# An antibody Fv against a DUF6894 domain

The target was a DUF6894 domain-containing protein from the Rhizobium/Agrobacterium group. The site centred on a β-strand, together with the loop leading into it and the neighbouring strands and helices.

Target sequence: MTRYFFHISQSGQTVLDHEGDEFASLDDARTNAVKAVRELVAAKIKSGLIILNEHMEVRDEADALRLIISFHEVIEGQLKR

Starting Fv: VH: QVQLVQSGAEVKKPGSSVKVSCKASGGTISFLAVSWVRQAPGQGLEWMGWIFPYFGEFNYAQKFQGRVIITADESSNTAYMELNSLKSEDTAVYYCAKLRNDFSGGVLTIDGGGFDIWGQGTMVTVSS VL: DIVLTQTPLSLPVSLGDQASISCRSSQSLVDSDGDDLLHWYLQKPGQSPKLLIYKASNRASGVPDRFSGSGSGTDFTLKISRVEAEDLGVYFCSQIDNKLKSTFGAGTKLELK

The predicted pose of the binder on its target:
């Protein structure tokens, strides 16, 4: 089990995840991160907010950058069908 | 397939500056972690610093702190390395290289697997 | 900073020989997933370095299976089971830390006797 931290860069600010969560693998953390980004995007759409250059950074306990999830690119993948 | 193509050889005088370009094709520079690595004649490889343009993040080796500036221009899909206050010891081939990464489904994965694509190198000669 | 020590610095061989190159790290290179973040490059004369092995034992695309990497923690080995002329050049080990800083070994020159 590895602890990962899910930080969010929004509107020129970074919101730090101080607690993190434990996952058996980076793939499990990736699945969780994509789901969380989708939920955040959905909330912004419901509120009539614009999705700008926002992203989620996933880091481990050593502060190593492991994943970056682009809010914009996640939506673009959903719109191509 | 990402490719990195660097600017041509340069001859410089001590005290001047050089700015080497590294143009990406087959990929978008914003999603690449680009490092600069140099090699003096007959010597090994020396890491200088990196940039990750998507985040606007960069980091420099302590030896080059205050002399090196690494930037990227998204409109030209090009990274740059500028080295100031040149000395004869700065004579070297300068390489740009990208870190292995996987981009899929809006997710950029940094797997820590080393530098998988290198530019062809730029010879910079510093002589009086 | 993490220091990588390669031995030998020069390795004379005949074609068809087995070759073995060592890289020792001043610190463990194991990441949070248990991967060893030690990489091997070949630089042929007049060329850029080319990735051979990543994460201690994984061959990069297009790398022949006569190249193999092994080791863990602080001690790593690159082996060539049967040296060919195209394998001559300088081999570097390298690591990338959690802040994406990189260091390289001094290199091992594989050359004909």
């Amino acid at each position: 089990m590895t602890r990962y931290f899910f930080h969010i860069s929004q509107s020129g600010q970074t919101v730090l995840d101080h607690e993190g969560d434990e996952f058996a693998s980076l793939d499990d953390a990736r699945t969780n991160a994509v789901k969380a980004v989708r939920e955040l995007v959905a909330a912004k759409i419901k509120s009539g907010l614009i999705i700008l250059n926002e992203h989620m950074e996933v880091r481990d306990e050593a502060d190593a950058l492991r994943l970056i999830i682009s809010f914009h690119e996640v939506i673009e993948g959903q719109l191509k069908r | 397939q990402v490719q990195l193509v660097q600017s041509g050889a340069e001859v410089k005088k001590p005290g001047s500056s050089v700015k080497v370009s590294c143009k990406a094709s087959g990929g978008t520079i914003s999603f690449l972690a680009v490092s600069w690595v140099r090699q003096a004649p007959g010597q090994g490889l020396e890491w200088m610093g990196w940039i990750f343009p998507y985040f606007g993040e960069f980091n420099y080796a302590q030896k080059f702190q205050g002399r090196v500036i690494i930037t990227a221009d998204e409109s030209s899909n090009t990274a740059y390395m500028e080295l100031n206050s040149l000395k004869s010891e700065d004579t070297a081939v300068y390489y740009c290289a990208k870190l292995r990464n996987d981009f899929s489904g809006g997710v950029l994965t940094i797997d820590g697997g080393g530098f998988d694509i290198w530019g062809q190198g730029t010879m910079v000669t510093v002589s009086s | 900073d993490i220091v990588l020590t390669q031995t030998p610095l020069s390795l004379p061989v005949s074609l068809g020989d087995q070759a073995s190159i060592s890289c020792r790290s001043s610190q463990s290179l194991v990441d949070s997933d248990g991967d060893d973040l030690l990489h091997w490059y070949l630089q042929k004369p007049g060329q850029s370095p080319k990735l051979l092995i990543y994460k201690a034992s994984n061959r990069a695309s297009g790398v022949p299976d006569r190249f193999s990497g092994s080791g863990s923690g602080t001690d790593f080995t690159l082996k060539i089971s049967r040296v060919e002329a195209e394998d001559l050049g300088v081999y570097f080990c390298s690591q990338i830390d959690n802040k994406l800083k990189s260091t390289f070994g001094a290199g091992t020159k594989l050359e004909l006797k």

Every structure here was computed, and every verdict on binding is a prediction drawn from a modelled interface, with nothing measured. Numbering runs sequentially along each chain. Binder residues carry VH or VL, and all others belong to the target.

At the start, CDR-H3 lay along the central strand, with VH Gly106, VH Leu108 and VH Ile110 making backbone hydrogen bonds to Ser70, Ile68 and Arg66, respectively. The aromatic rings of CDR-H2 covered His55, Leu65 and Ile68, while two CDR-L1 aspartates paired with Arg66.

## Candidate 1: VH 57 and 109

Swapping in lysine in place of VH Glu57 and glutamate in place of VH Thr109 gave a stronger predicted binder. The lysine turned repulsion from the target's Glu57 into a salt bridge, although the reverse happened at Arg59. The new glutamate kept threonine's contact with Leu67, reached Leu26 and bridged to Arg30, despite Asp27 nearby. Either could explain the gain, and both were carried forward in the current lead.

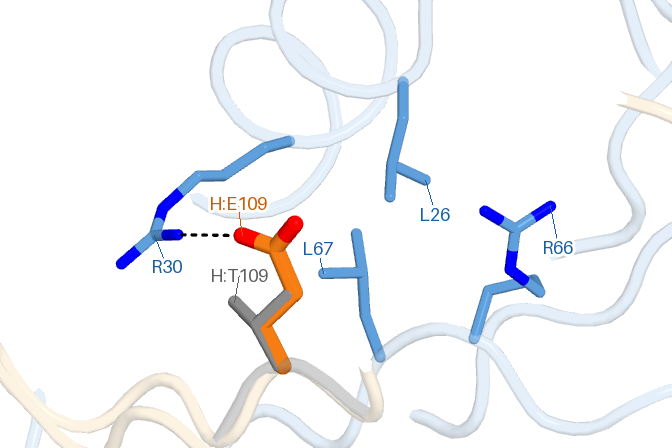
Glutamate (orange) in place of VH Thr109 (gray), with target Leu26, Arg30, Arg66 and Leu67 in blue. Throughout, dashed lines are the polar contacts of just the one model drawn; only those that persist from model to model count as bonds in the text.

## Candidate 2: VH 105 and 107

In silico, phenylalanine in place of VH Gly105 with threonine in place of VH Val107 sharply lowered predicted affinity. The glycine had grazed Glu73 and Val74, and the valine had rested against Arg30 and Ile69. The mutant could not be placed reliably, so there were no new contacts to explain the loss.

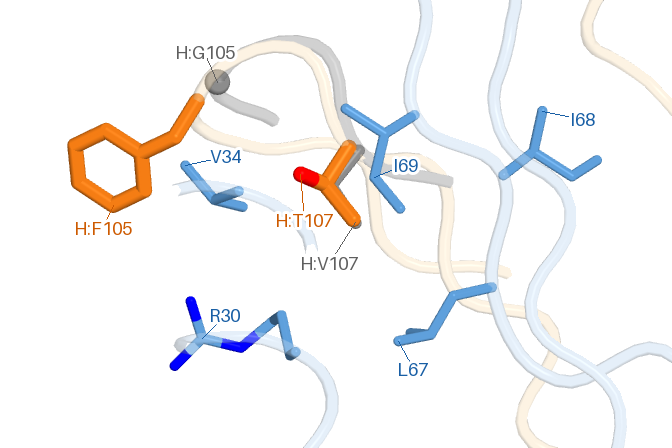
Threonine in place of VH Val107 and phenylalanine in place of VH Gly105, with target Arg30 and Ile69.

## Candidate 3: VH 109 and 110

With tyrosine in place of VH Glu109 and phenylalanine in place of VH Ile110, the complex was predicted to form far less readily. Tyrosine still covered Leu26 and Leu67 but had no charge to offer Arg30. Phenylalanine kept the backbone bond while its packing moved from Leu65 and Arg66 to Ile68, and VH Lys57 lost its salt bridge. Lost charge pairing and added bulk may both have mattered.

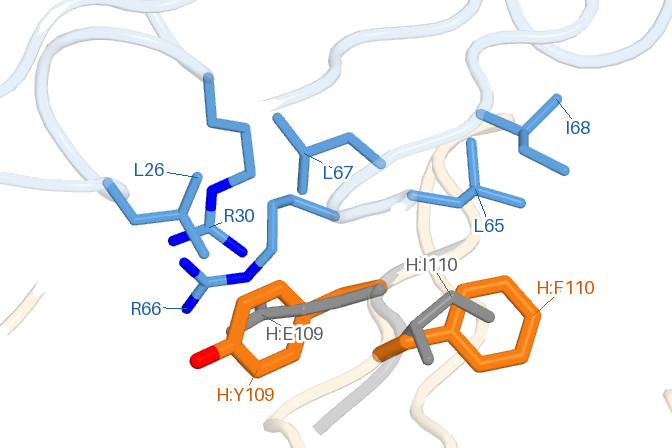
Tyrosine in place of VH Glu109 and phenylalanine in place of VH Ile110, with target Leu26, Arg30 and Leu65 to Ile68.

## Candidate 4: VH 30 and 112

Built from the current lead, the variant with glycine in place of VH Ser30 and arginine in place of VH Gly112 was the stronger predicted binder. VH 30 made no lasting target contact in either form, and the arginine only brushed Ala64. Elsewhere, VH Ser104 gained a hydrogen bond to Arg30 and VH Val107 reached Leu67, suggesting an indirect effect on how CDR-H3 sat. Both mutations joined the current lead.

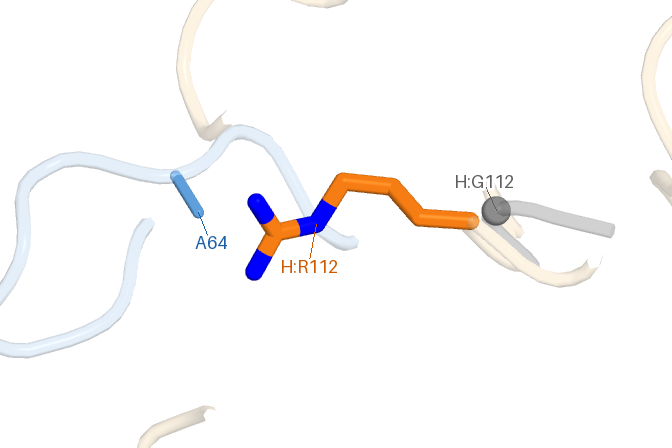
Arginine in place of VH Gly112, with target Ala64.

## Candidate 5: VH 107 and VL 33

In terms of predicted binding, tryptophan in place of VH Val107 with glutamate in place of VL Asp33 was a step backward. The indole reached Val34 but gave up Leu67, and VH Ser104 lost both hydrogen bonds to Arg30, as though the ring had displaced the loop. Glutamate, one methylene longer than aspartate, held Tyr4 but lost the Arg66 salt bridge.

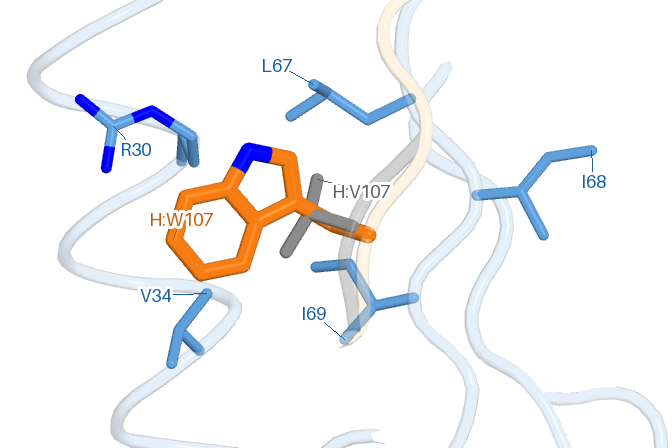
Tryptophan in place of VH Val107, with target Arg30, Val34, Leu67 and Ile69.

## Candidate 6: VH 105 and 107

The computed effect of proline in place of VH Gly105 and threonine in place of VH Val107 was severely detrimental. Proline lost glycine's faint touch on Val74, while threonine kept Arg30 and Ile69 but left Leu67. VH Tyr54 and VH Phe103 also came off Glu73. Proline may have constrained the loop, or a hydroxyl may have been unwelcome among aliphatic neighbours.

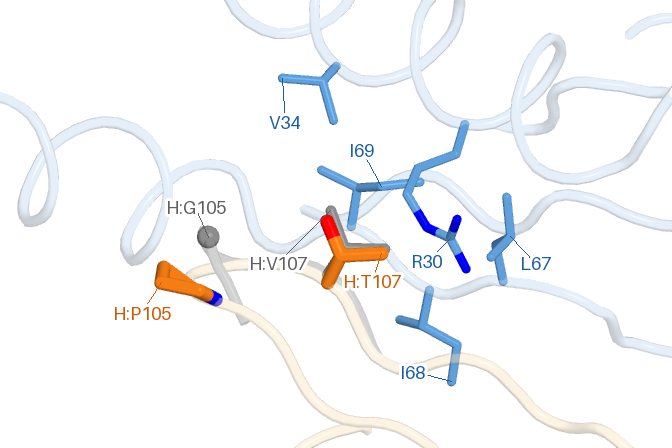
Threonine in place of VH Val107 and proline in place of VH Gly105, with target Arg30, Leu67 and Ile69.

## Candidate 7: VH 110 and VL 32

Introducing leucine in place of VH Ile110 and threonine in place of VL Ser32 left predicted binding about the same. Leucine stopped packing against Arg66 and Ile68 but retained Leu65 and the backbone bond. Threonine reproduced serine's hydrogen bond and packing with Asp60. These conservative mutations apparently preserved enough, but neither was kept.

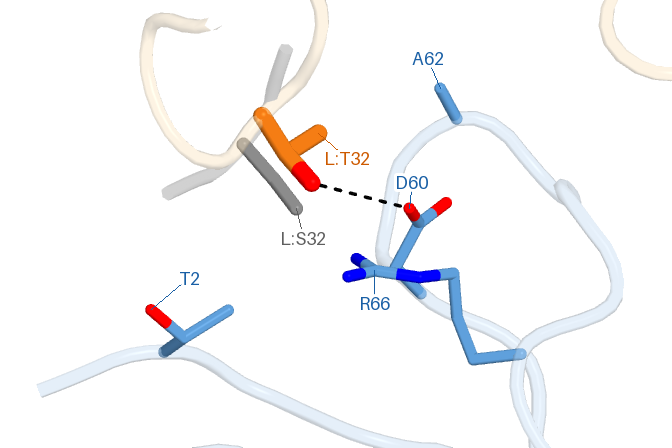
Threonine in place of VL Ser32, with target Thr2, Asp60, Ala62 and Arg66.

## Candidate 8: VH 57 and 112

Asparagine in place of VH Lys57 with tryptophan in place of VH Arg112 greatly reduced computed affinity. The short, neutral amide lost the bridge to target Glu57 and scarcely reached Arg59. Tryptophan made more contact than arginine had, lying against Leu65 and bonding to its backbone, yet VH Tyr54 and VH Phe55 lost packing on Ser70. The local gain may have come at the cost of unseating CDR-H2.

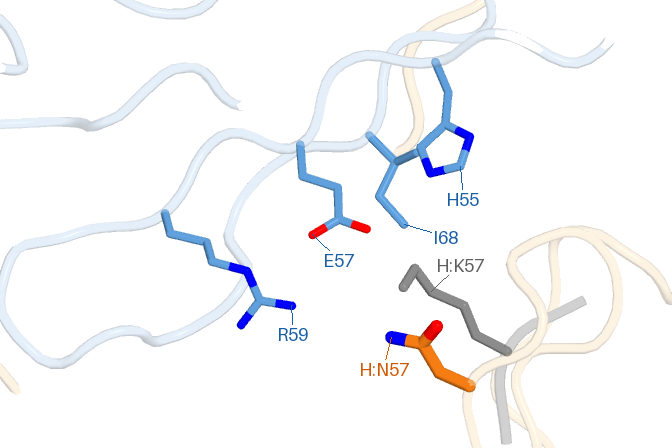
Asparagine in place of VH Lys57, with target His55, Glu57, Arg59 and Ile68.

## Candidate 9: VH 57 and 105

With leucine in place of VH Lys57 and aspartate in place of VH Gly105, the complex was expected to form about as readily. Leucine shed both the attraction to target Glu57 and the repulsion from Arg59, which perhaps cancelled. Aspartate merely skimmed Arg30 and Val74, so glycine did not appear essential there. The current lead stayed.

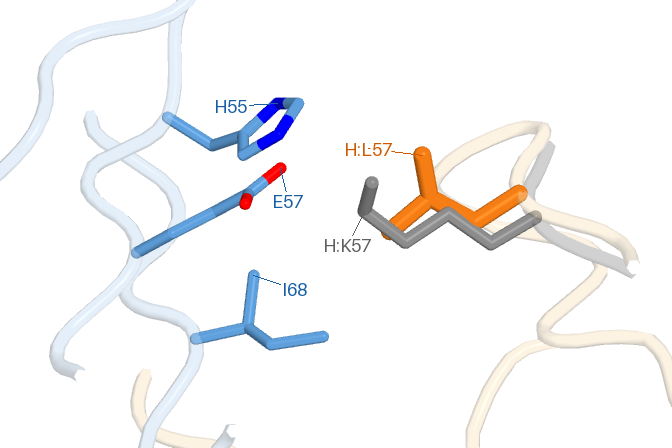
Leucine in place of VH Lys57, with target His55, Glu57 and Ile68.

## Candidate 10: VH 54 and 102

The variant with serine in place of VH Tyr54 and tryptophan in place of VH Asp102 was predicted to be neither clearly stronger nor weaker. Tyrosine had engaged Ser70 and Glu73, and aspartate had grazed Arg30, whereas neither replacement held a contact. VH Phe52 picked up Leu65, but the contacts did not fully explain the tolerance. Neither mutation was retained.

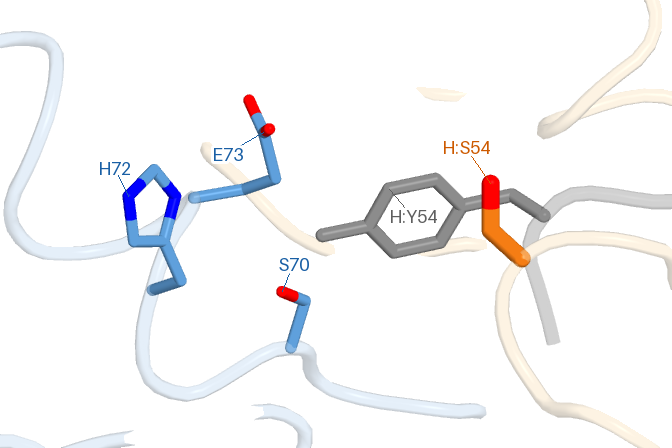
Serine in place of VH Tyr54, with target Ser70, His72 and Glu73.

## Candidate 11: VH 31 and 110

For modelled binding, histidine in place of VH Phe31 with valine in place of VH Ile110 was essentially neither gain nor loss. Histidine exchanged packing against Glu73 for a hydrogen bond. Valine fell short of Ile68 but kept Leu65, Arg66 and the backbone bond, suggesting that a smaller aliphatic group sufficed. The current lead was unchanged.

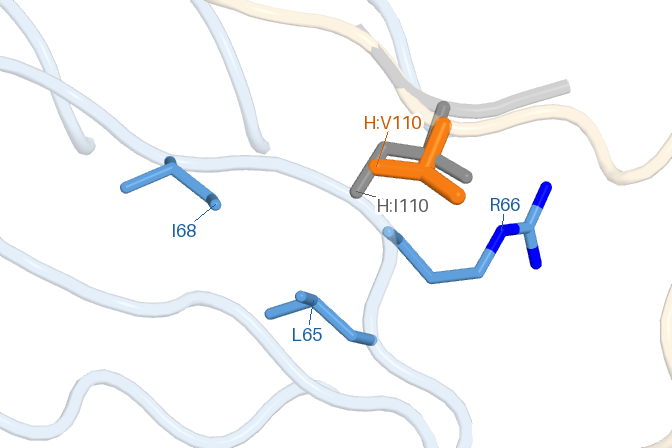
Valine in place of VH Ile110, with target Leu65, Arg66 and Ile68.

## Candidate 12: VH 55 and 106

The predicted effect of leucine in place of VH Phe55 and tyrosine in place of VH Gly106 was unfavourable. Leucine stayed on His55 and Ile68, trading Ser70 for target Glu57. Tyrosine found new packing against Glu73, Val74 and Gly77, but glycine's backbone bond to Ser70 disappeared. Making room for the ring may have peeled away that end of the strand pairing.

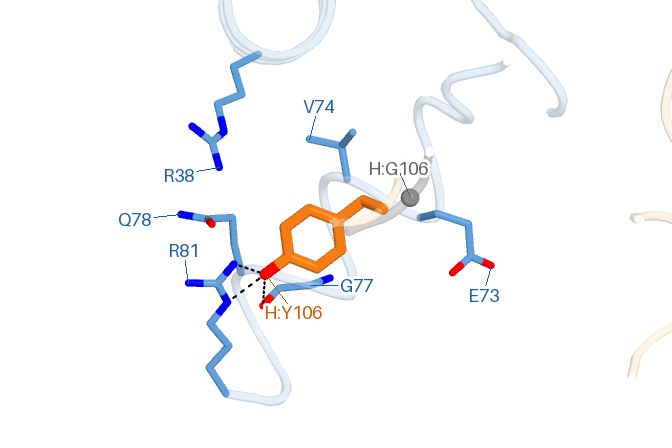
Tyrosine in place of VH Gly106, with target Glu73, Val74 and Gly77.

## Candidate 13: VH 112 and VL 98

Putting methionine in place of VH Arg112 and tyrosine in place of VL Asn98 left a weaker predicted binder. Methionine lost arginine's marginal contact with Ala64. Tyrosine still lay against Ala64 but lacked the amide's hydrogen bond to the Ala62 backbone. That bond was a plausible cause, though an indirect role for the arginine could not be excluded.

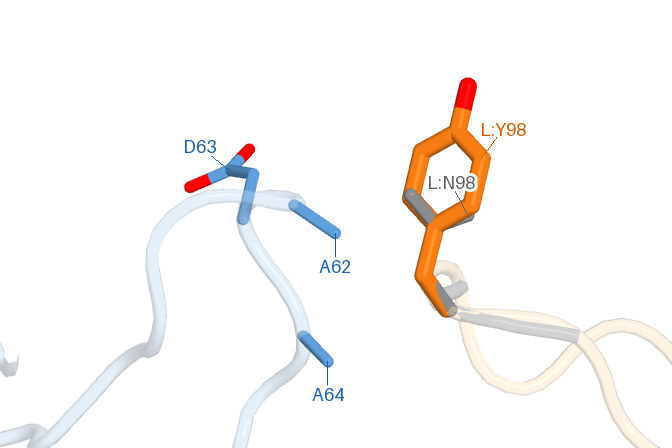
Tyrosine in place of VL Asn98, with target Ala62, Asp63 and Ala64.

## Candidate 14: VH 112 and VL 33

In silico, glutamine in place of VH Arg112 with tyrosine in place of VL Asp33 lowered expected affinity. Glutamine, like arginine, remained peripheral. Tyrosine spread over Thr2, Tyr4, Asp60 and Arg66 and hydrogen-bonded to Tyr4 and Arg66, but the salt bridge was gone. Beside this target arginine, a well-placed charge may have been worth more than extra surface.

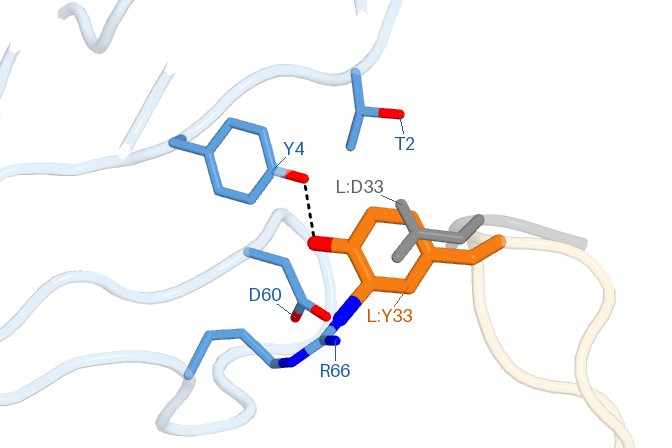
Tyrosine in place of VL Asp33, with target Thr2, Tyr4, Asp60 and Arg66.

## Candidate 15: VH 31 and 110

With lysine in place of VH Phe31 and serine in place of VH Ile110, the modelled complex formed much less readily. Lysine did not pair with Glu73, where the ring had rested. Serine lost isoleucine's packing and even the backbone bond to Arg66, suggesting that a hydrophobic side chain had helped hold the main chain in position.

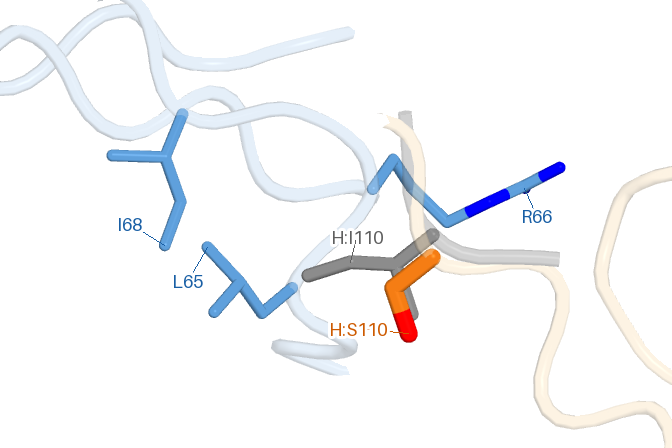
Serine in place of VH Ile110, with target Leu65, Arg66 and Ile68.

## Candidate 16: VH 52 and VL 32

The variant with leucine in place of VH Phe52 and valine in place of VL Ser32 was predicted to bind more strongly than the current lead. Leucine only grazed Ile68, against which phenylalanine had packed. Valine gave up the hydrogen bond to Asp60 but kept that packing and added Thr2. The extra nonpolar contact may have helped, although the contacts gave no clear explanation. Both mutations were kept.

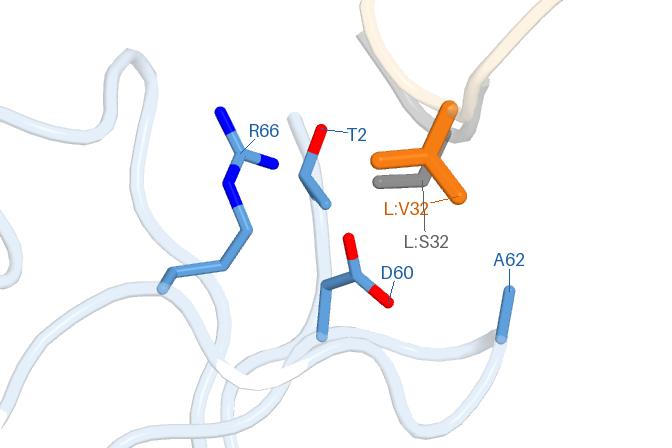
Valine in place of VL Ser32, with target Thr2, Asp60, Ala62 and Arg66.

## The resulting design

Candidate 16 was the best overall, with far better predicted binding than the start. It carried VH Gly30, VH Leu52, VH Lys57, VH Glu109, VH Arg112 and VL Val32.

Final Fv: VH: QVQLVQSGAEVKKPGSSVKVSCKASGGTIGFLAVSWVRQAPGQGLEWMGWILPYFGKFNYAQKFQGRVIITADESSNTAYMELNSLKSEDTAVYYCAKLRNDFSGGVLEIDRGGFDIWGQGTMVTVSS VL: DIVLTQTPLSLPVSLGDQASISCRSSQSLVDVDGDDLLHWYLQKPGQSPKLLIYKASNRASGVPDRFSGSGSGTDFTLKISRVEAEDLGVYFCSQIDNKLKSTFGAGTKLELK

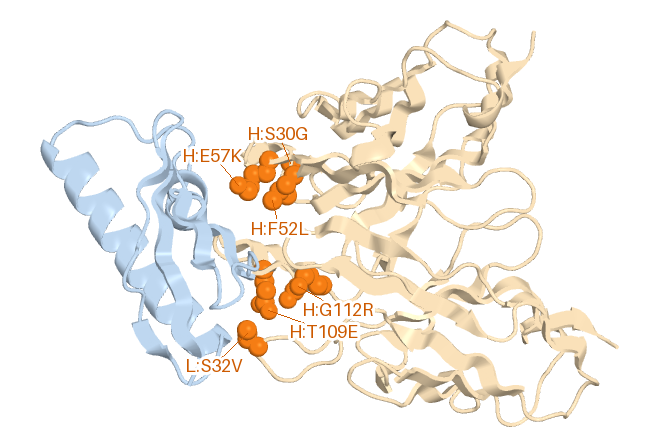
The whole final complex, with the target pale blue, the binder pale orange and side chains that differ from the start as orange spheres.

## What this target wants

Because the mutations came in pairs, preferences at single positions remained inferences. Above all, the predictions favoured a CDR-H3 whose backbone paired with Arg66, Ile68 and Ser70 through VH 110, 108 and 106. That meant glycine at VH 106, compact nonpolar valine at VH 107, and isoleucine, leucine or valine at VH 110 against Leu65. VH Leu108 was never varied.

Around this core, they favoured carboxylates facing two target arginines, VH Glu109 for Arg30 and VL Asp33 for Arg66, along with asparagine at VL 98 for the Ala62 backbone. Valine suited VL 32, and every candidate that replaced VH Arg112 fared worse, despite its sparse contacts. CDR-H2 seemed more permissive, accepting leucine at VH 52 or 57 and serine at VH 54.

The predictions argued against aromatic rings at VH 105, 106, 107, 109 or 110, proline at VH 105, and small polar side chains at VH 107 or 110. Added packing generally did not compensate when a strand hydrogen bond or one of those two salt bridges was lost.